The starting design was an antibody Fv, a paired heavy-chain and light-chain variable domain, modelled against ribosome-binding factor A from Planctomycetota.

Target sequence: MRRRSLQIASNIQRELQNRLARGLSDPRIKGLITVTRVELSDDLKHAKAFISVMPDQHAKLTMHGLTSATGKLRREVMDRIHIKEMPTLRFVYDEGHKAQMEVMALLEKDRQQREERQPSDAEDPEA

Starting design: VH: EVQLQESGPSLVKPSQTLSLTCSVTGDSMSRGFYNWIRKFPGNKLEYMGYIHGSRSHYYNPSLKSRISITRDTSKNQYYLQLNSVTTEDTATYYCARSRLRTNERYWGQGTTLTVSS VL: DVLMTQTPLSLPVSLGDQASISCRSSQSLLDSDGDTDLEWYLQKPGQSPKLLIYKASNRYSGVPDRFSGSGSGTDFTLKISRVEAEDLGVYYCFQNQFEPFTFGAGTKLELK

Predicted structure:
Amino acid sequence: MRRRSLQIASNIQRELQNRLARGLSDPRIKGLITVTRVELSDDLKHAKAFISVMPDQHAKLTMHGLTSATGKLRREVMDRIHIKEMPTLRFVYDEGHKAQMEVMALLEKDRQQREERQPSDAEDPEA
Amino acid sequence: EVQLQESGPSLVKPSQTLSLTCSVTGDSMSRGFYNWIRKFPGNKLEYMGYIHGSRSHYYNPSLKSRISITRDTSKNQYYLQLNSVTTEDTATYYCARSRLRTNERYWGQGTTLTVSS
Amino acid sequence: DVLMTQTPLSLPVSLGDQASISCRSSQSLLDSDGDTDLEWYLQKPGQSPKLLIYKASNRYSGVPDRFSGSGSGTDFTLKISRVEAEDLGVYYCFQNQFEPFTFGAGTKLELK
Repeated sequence: MRRRSLQIASNIQRELQNRLARGLSDPRIKGLITVTRVELSDDLKHAKAFISVMPDQHAKLTMHGLTSATGKLRREVMDRIHIKEMPTLRFVYDEGHKAQMEVMALLEKDRQQREERQPSDAEDPEA
Repeated sequence: EVQLQESGPSLVKPSQTLSLTCSVTGDSMSRGFYNWIRKFPGNKLEYMGYIHGSRSHYYNPSLKSRISITRDTSKNQYYLQLNSVTTEDTATYYCARSRLRTNERYWGQGTTLTVSS
Repeated sequence: DVLMTQTPLSLPVSLGDQASISCRSSQSLLDSDGDTDLEWYLQKPGQSPKLLIYKASNRYSGVPDRFSGSGSGTDFTLKISRVEAEDLGVYYCFQNQFEPFTFGAGTKLELK
């Protein structure tokens, strides 16, 4: 039961990520979208797909766009994978991955601030 | 080539259960969407629901408490059951197969079913 | 539910005329993959519906090039450049992007 649940979740995650990587035309859906994991209920009837959006400023509208597209995305995944019964699908924002990405952004900002302490003789980039 | 054919009674009494069969040839029913659509007198079309090759199904909420779509792959058939019919369920019923990946569409000929006492 | 409004409901024509049928959805059909899941069907008397156009503008296999579909978002048009006798019947737009999938009320293309 748990092993089968993990296999189904992995297949759904892969197909969702592949589909989202082809790009999206909904103007609400912007930025880099990652399916960080899929969790399946014990009865295998319900799937939560956890989503990371970078940069974070696009997250709210992107989640609205994904929620609107849920039915179509579910049908597309269902028609591509071999499973006995396709679970319901729900998109959930990945708060843990957001925290990780915020730490990485702060480290990069700190690095840039140290480098800017000597900006006076900056030359044009090499052409 | 994929072919679909509806079969079942042409007359059902009010409050009874409507039962129709779609026989599929040229297709193993392992993938794709197997739909039911109906056309009312006056030419209005209504999408009723589907069963997928993965056994997942969808029902139009307007019919949710009354509709069931099932299949039997050993007979290469899928079925429509509509409970508690009224004269408003009088229509021509179509079965149809679709695939999202290939945009394939195949329709049966339709079967007219009258609900009358 | 997405309401599909077709106009006109009846379209009298002479053979050889250009015909134009409008379909408007109550919400945008712009989907996540850049396609619009809007289809056009023709149903001739005594026959099942036949797909003419899928994804708003693509002709289905075997459909003559006098049929063309256009539009996006909420407004869609089917055009027939020169109507032939075999084109008479009822035309439906259909959206299969959002459940429940819904048809327009139909446009009857008929001789004057």

Residues are numbered sequentially along each chain, not by an antibody numbering scheme. Every structure and every effect on binding described here was predicted by computer, and none was measured.

The antibody sat across a highly charged target helix running from about S68 to R80. Heavy-chain F33, Y50 and H52 gathered around the target's M78, while heavy-chain H52 and R99 engaged its D79. Both antibody chains surrounded the target's R75, with light-chain E99 supplying a salt bridge. An acidic light-chain CDR-L1 loop reached the target's R19, S25 and K72, and heavy-chain CDR-H2 touched the target loop beyond the helix at M86. Each mutant was compared with the baseline, the best design up to that point.

## Light-chain S32D and E99H

Together, light-chain S32D and E99H were computed to be strongly unfavorable, and the starting design remained the baseline. S32, in CDR-L1, had hydrogen-bonded to the target's R19 and paired backbones with its S25. E99, in CDR-L3, had lain against the target's R75 and formed a salt bridge with it.

The mutant could not be placed reliably on the target, so its contacts were unknown. Histidine would give up the negative charge facing R75, and aspartate would add charge to an already acidic loop. Either could have been responsible.

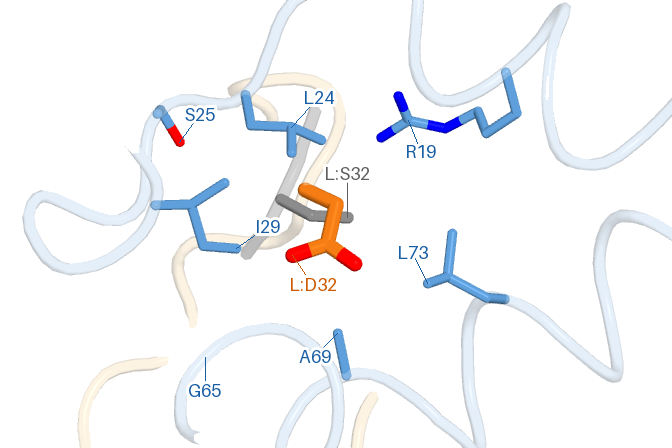
Light-chain S32D superimposed near target R19, L24 and S25, with the old side chain in gray, the new one in orange and target residues in blue. These views use one predicted model apiece and draw its polar contacts as dashes; the text follows the consensus of the predictions, so the two can differ.

## Heavy-chain H52N

Heavy-chain H52N was also computed to be highly unfavorable and was discarded. In CDR-H2, the histidine had rested on the target's M78 while hydrogen-bonding to its D79. With asparagine, no dependable binding pose emerged. Asparagine can still form hydrogen bonds but lacks a ring, which suggests that this site needed the flat packing surface or the precise geometry of histidine.

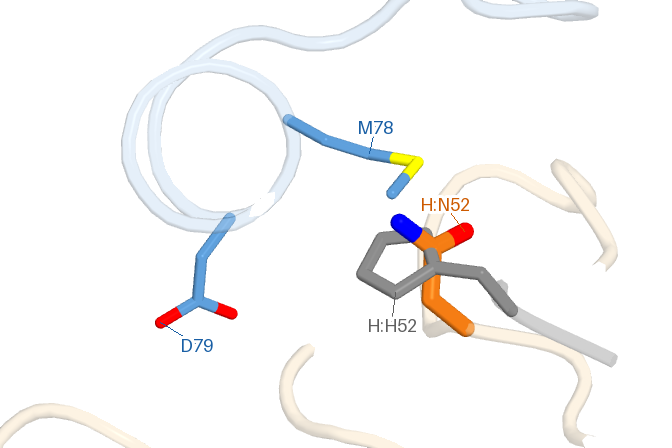
Heavy-chain H52N beside target M78 and D79.

## Light-chain D31R

The charge reversal D31R in the light chain was computed to be favorable, and this mutant became the baseline. The aspartate had formed a salt bridge with the target's K72 and a backbone hydrogen bond to its S25. Arginine gave up both, still packed against K72, and paired instead with the target's E76. Elsewhere, heavy-chain S56 gained contact with target M78, and heavy-chain R101 with target R80.

The new positive charge lay close to the target's R19 and K72, so the local exchange was mixed. The E76 bridge and the extra packing may have outweighed that repulsion.

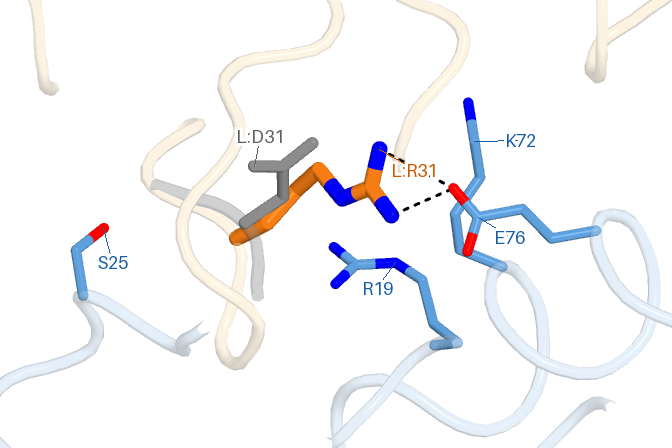
Light-chain D31R among target R19, S25, K72 and E76.

## Heavy-chain S54E

A further favorable change was computed for heavy-chain S54E, which was carried forward. The CDR-H2 serine had touched the target's I83. Glutamate instead packed on K84 and hydrogen-bonded with it backbone to backbone. Neighboring heavy-chain R55 also paired with the K84 backbone and formed a salt bridge with target E85. In exchange, heavy-chain G32 lost its hydrogen bond to target D79, and S56 its contact with M78.

An acid suits the vicinity of a lysine, but E54 made no salt bridge. The benefit more likely came from CDR-H2 settling along the target loop.

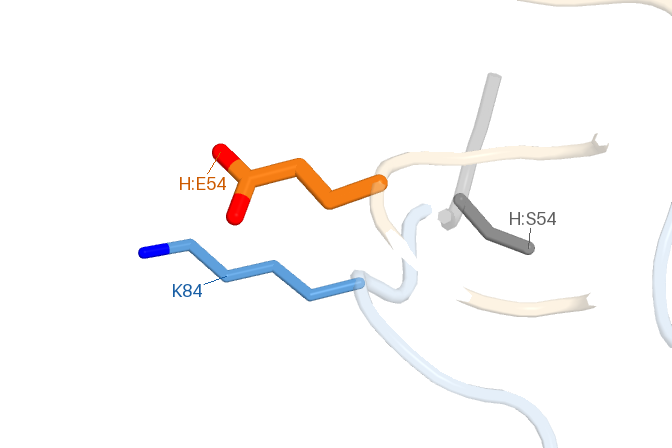
Heavy-chain S54E next to target K84, with the two designs superimposed.

## Heavy-chain F33K

Heavy-chain F33K was computed to be very unfavorable, leaving the baseline unchanged. The CDR-H1 phenylalanine had covered the target's R75, M78 and D79 at the center of the site, and the mutant yielded no trustworthy pose. Although lysine might in principle pair with D79, it would remove a broad nonpolar surface from M78 and bring positive charge near R75, a plausible source of the penalty.

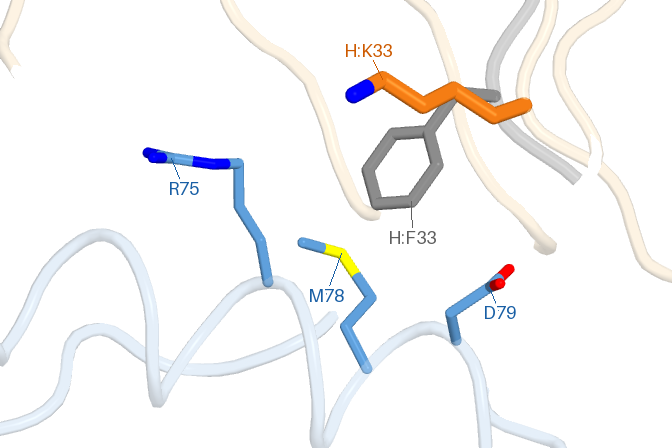
Heavy-chain F33K superimposed near target R75, M78 and D79.

## Heavy-chain L100R and light-chain F98Y

Combining heavy-chain L100R with light-chain F98Y was computed to be sharply unfavorable, and neither was kept. L100, in CDR-H3, had packed on the target's R75 and E76, with its backbone hydrogen-bonded to D79. F98, in CDR-L3, had only grazed the target's S68.

The mutant's position on the target was too uncertain to interpret. A long cation beside R75 seemed a likelier problem than an extra hydroxyl at the rim, but the mutations were not tested separately.

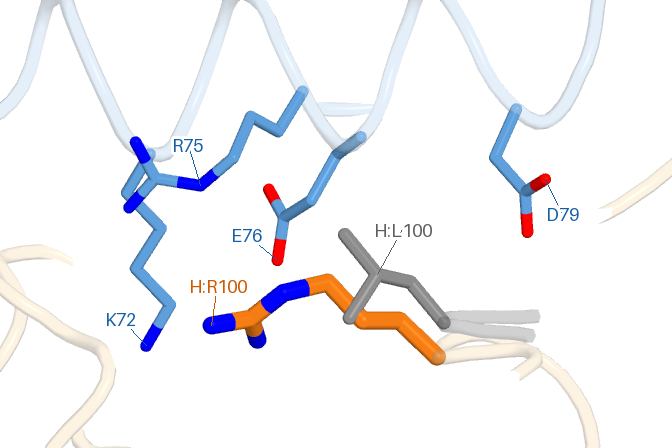
Heavy-chain L100R superimposed near target K72, R75, E76 and D79.

## Light-chain R31D and S32T

Light-chain R31D and S32T, made together, were computed to be favorable and formed the new baseline. By this stage R31 no longer held a steady bridge to the target's E76 but still lay near its R19 and K72, and S32 had no consistent target contact. Restoring aspartate recovered the K72 salt bridge and the backbone bond to S25. Threonine, which adds a methyl group to serine, packed on the target's L24.

Heavy-chain Y50 and H57 also gained hydrogen bonds to target R74, and light-chain E99 touched G71. Heavy-chain E54 lost its backbone bond to target K84, and R99 lost contacts with D79. Neither mutation could be credited alone, and the earlier success of arginine suggested that the preferred charge at position 31 depended on its surroundings.

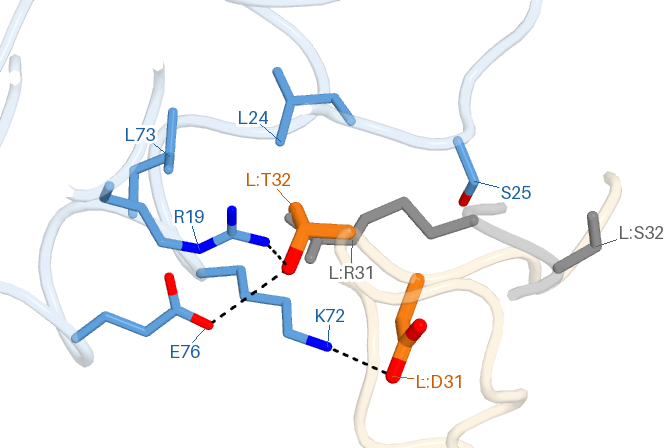
Light-chain R31D and S32T among target R19, L24, S25, K72, L73 and E76.

## Heavy-chain R55G and light-chain N96T

Heavy-chain R55G with light-chain N96T was computed to be roughly neutral, so the baseline stood. Glycine lost the arginine's salt bridge to target E85 and its backbone pairing with K84, which it now only brushed. Heavy-chain S56 took over that pairing and touched target M78, while E54 traded packing on K84 for a hydrogen bond to H82. This rearrangement may have offset the losses.

In CDR-L3, threonine kept the asparagine's backbone hydrogen bond to target R75, although light-chain Q97 lost its own.

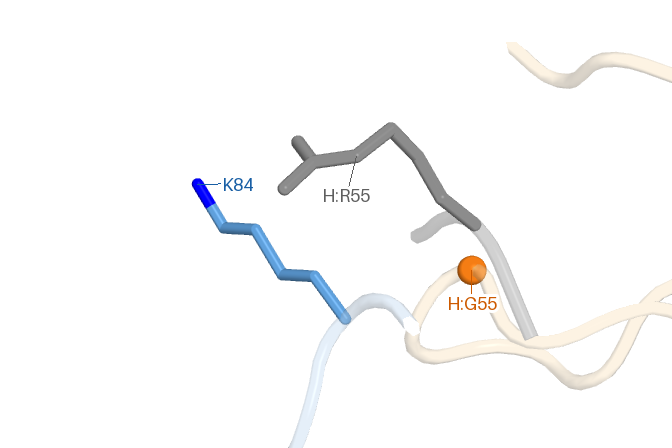
Heavy-chain R55G near target K84, with the two designs superimposed.

## Heavy-chain R55T

On its own, heavy-chain R55T was computed to make little difference and was not adopted. Threonine lost the packing and salt bridge with target E85, but kept the backbone pairing with K84 and used its hydroxyl to bond to the same backbone. Together with the glycine mutant, this suggested that the E85 bridge was dispensable, as salt bridges at the edge of an interface often are.

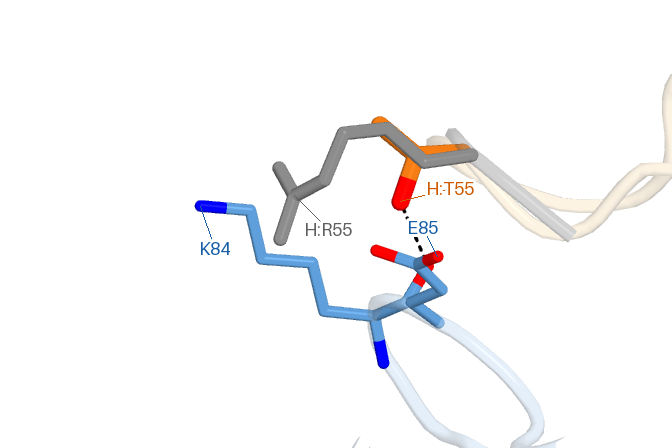
Heavy-chain R55T beside target K84 and E85.

## Heavy-chain Y50W

For heavy-chain Y50W the computed effect was unfavorable, and tyrosine was retained. Tryptophan still packed on the target's R75 and M78 but lost the tyrosine's hydrogen bond to R74. Heavy-chain H57 also let go of R74, and light-chain E99 of G71.

Heavy-chain E54 regained its backbone bond to target K84, and R99 and L100 bonded to D79, evidently without making up the difference. The larger ring, lacking a hydroxyl, may have shifted the antibody away from R74.

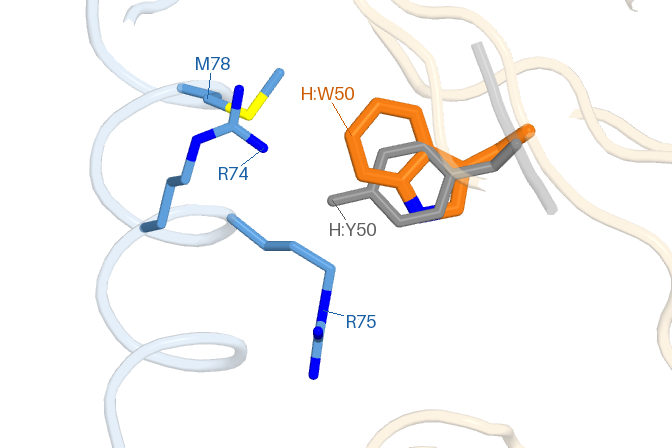
Heavy-chain Y50W against target R74, R75 and M78.

## Heavy-chain H57W

Heavy-chain H57W was likewise computed to be unfavorable and was set aside. The histidine had hydrogen-bonded to target R74 through its backbone, whereas tryptophan made no lasting target contact. Heavy-chain Y50 lost its bond to R74, light-chain E99 left G71, and the same bonds to K84 and D79 appeared as with Y50W. Because any tryptophan could in principle keep that backbone bond, the bulky side chain probably acted indirectly, by altering how CDR-H2 sat.

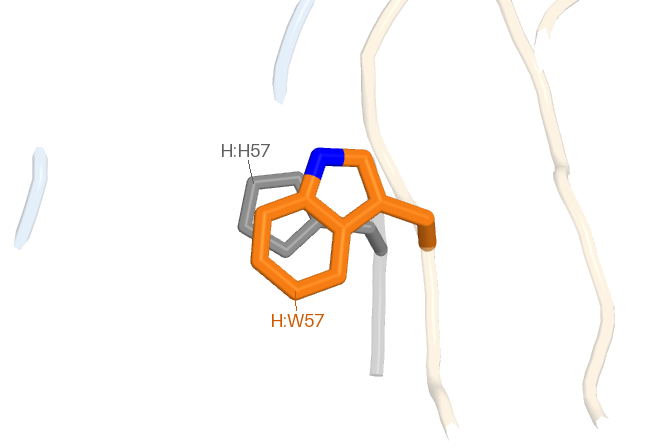
Heavy-chain H57W, with no target residue close enough to be shown.

## Light-chain Q97L

Light-chain Q97L was computed to be favorable and joined the baseline. Leucine preserved the glutamine's backbone hydrogen bond to target R75 and added packing on K72. Light-chain T32 also came into contact with target L73, while E99 lost its touch on G71. Lysine carries its charge at the end of a hydrocarbon stem, and covering that stem with leucine plausibly explained the gain.

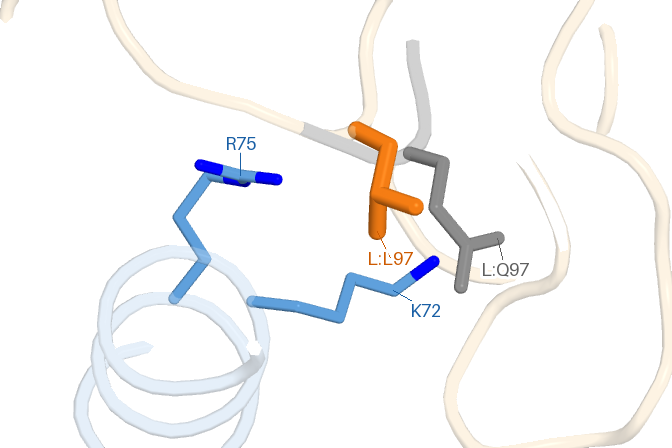
Light-chain Q97L beside target K72 and R75.

## Light-chain L97F

At the same position, light-chain L97F was computed to be strongly unfavorable, so leucine stayed. Phenylalanine kept the K72 packing and the backbone bond to R75, and even reached the target's A69. However, light-chain T32 lost contact with target L73, and heavy-chain R55 no longer packed on K84. These modest changes did not explain so large a penalty, though the rigid ring may have fitted poorly against the helix.

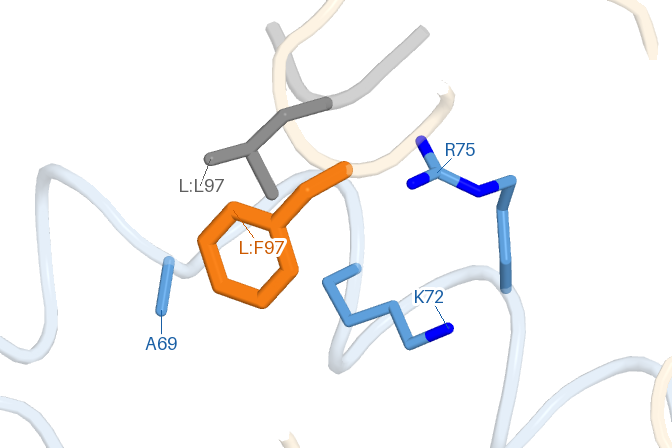
Light-chain L97F near target A69, K72 and R75.

## Heavy-chain Y50D and light-chain F101G

Heavy-chain Y50D paired with light-chain F101G was computed to be severely unfavorable, and both were dropped. Y50 had hydrogen-bonded to target R74 and packed on R75 and M78, and F101 had also packed on R75. No reliable pose was found for the mutant. Removing both rings probably dismantled much of the wall around R75, which an added acid did not rescue, but the share of each mutation was unknown.

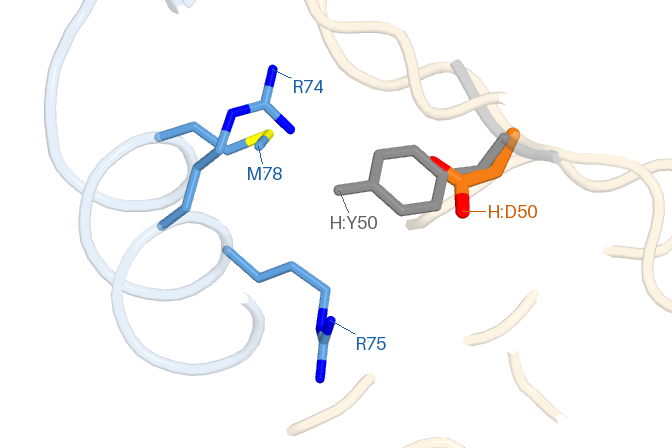
Heavy-chain Y50D superimposed near target R74, R75 and M78.

## What the predictions favored

The best design carried heavy-chain S54E and light-chain S32T and Q97L, with light-chain position 31 back at aspartate. It was computed to be far more favorable than the starting design, and its interface was predicted with confidence.

Final design: VH: EVQLQESGPSLVKPSQTLSLTCSVTGDSMSRGFYNWIRKFPGNKLEYMGYIHGERSHYYNPSLKSRISITRDTSKNQYYLQLNSVTTEDTATYYCARSRLRTNERYWGQGTTLTVSS VL: DVLMTQTPLSLPVSLGDQASISCRSSQSLLDTDGDTDLEWYLQKPGQSPKLLIYKASNRYSGVPDRFSGSGSGTDFTLKISRVEAEDLGVYYCFQNLFEPFTFGAGTKLELK

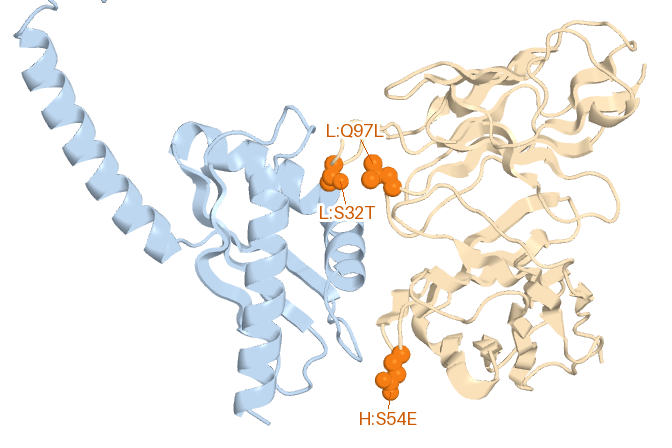
The final complex, with the target in pale blue, the antibody in pale orange and side chains that differ from the start as orange spheres.

The predictions favored a binder that enclosed the target's R75 and M78 with rings and nonpolar side chains. Heavy-chain F33, Y50 and H52 were each preferred to their tested replacements, with Y50 also bonding to R74 and H52 to D79. Heavy-chain L100 and light-chain F101 and E99 completed the surroundings of R75, although they were only mutated in pairs with other residues.

Around this core, the best design met the target's K72 with acids at light-chain 31 and 37 and a medium-sized hydrophobe at 97. Light-chain D33 paired with R19, and the small, partly polar T32 fitted among R19, L24, S25 and L73. Along the target's K84 to M86 loop, glutamate was favored over serine at heavy-chain 54, while position 55 tolerated smaller residues.

The predictions argued against stripping rings from the core, placing positive charge beside R75, and installing bulkier aromatics at heavy-chain 50 and 57 or light-chain 97.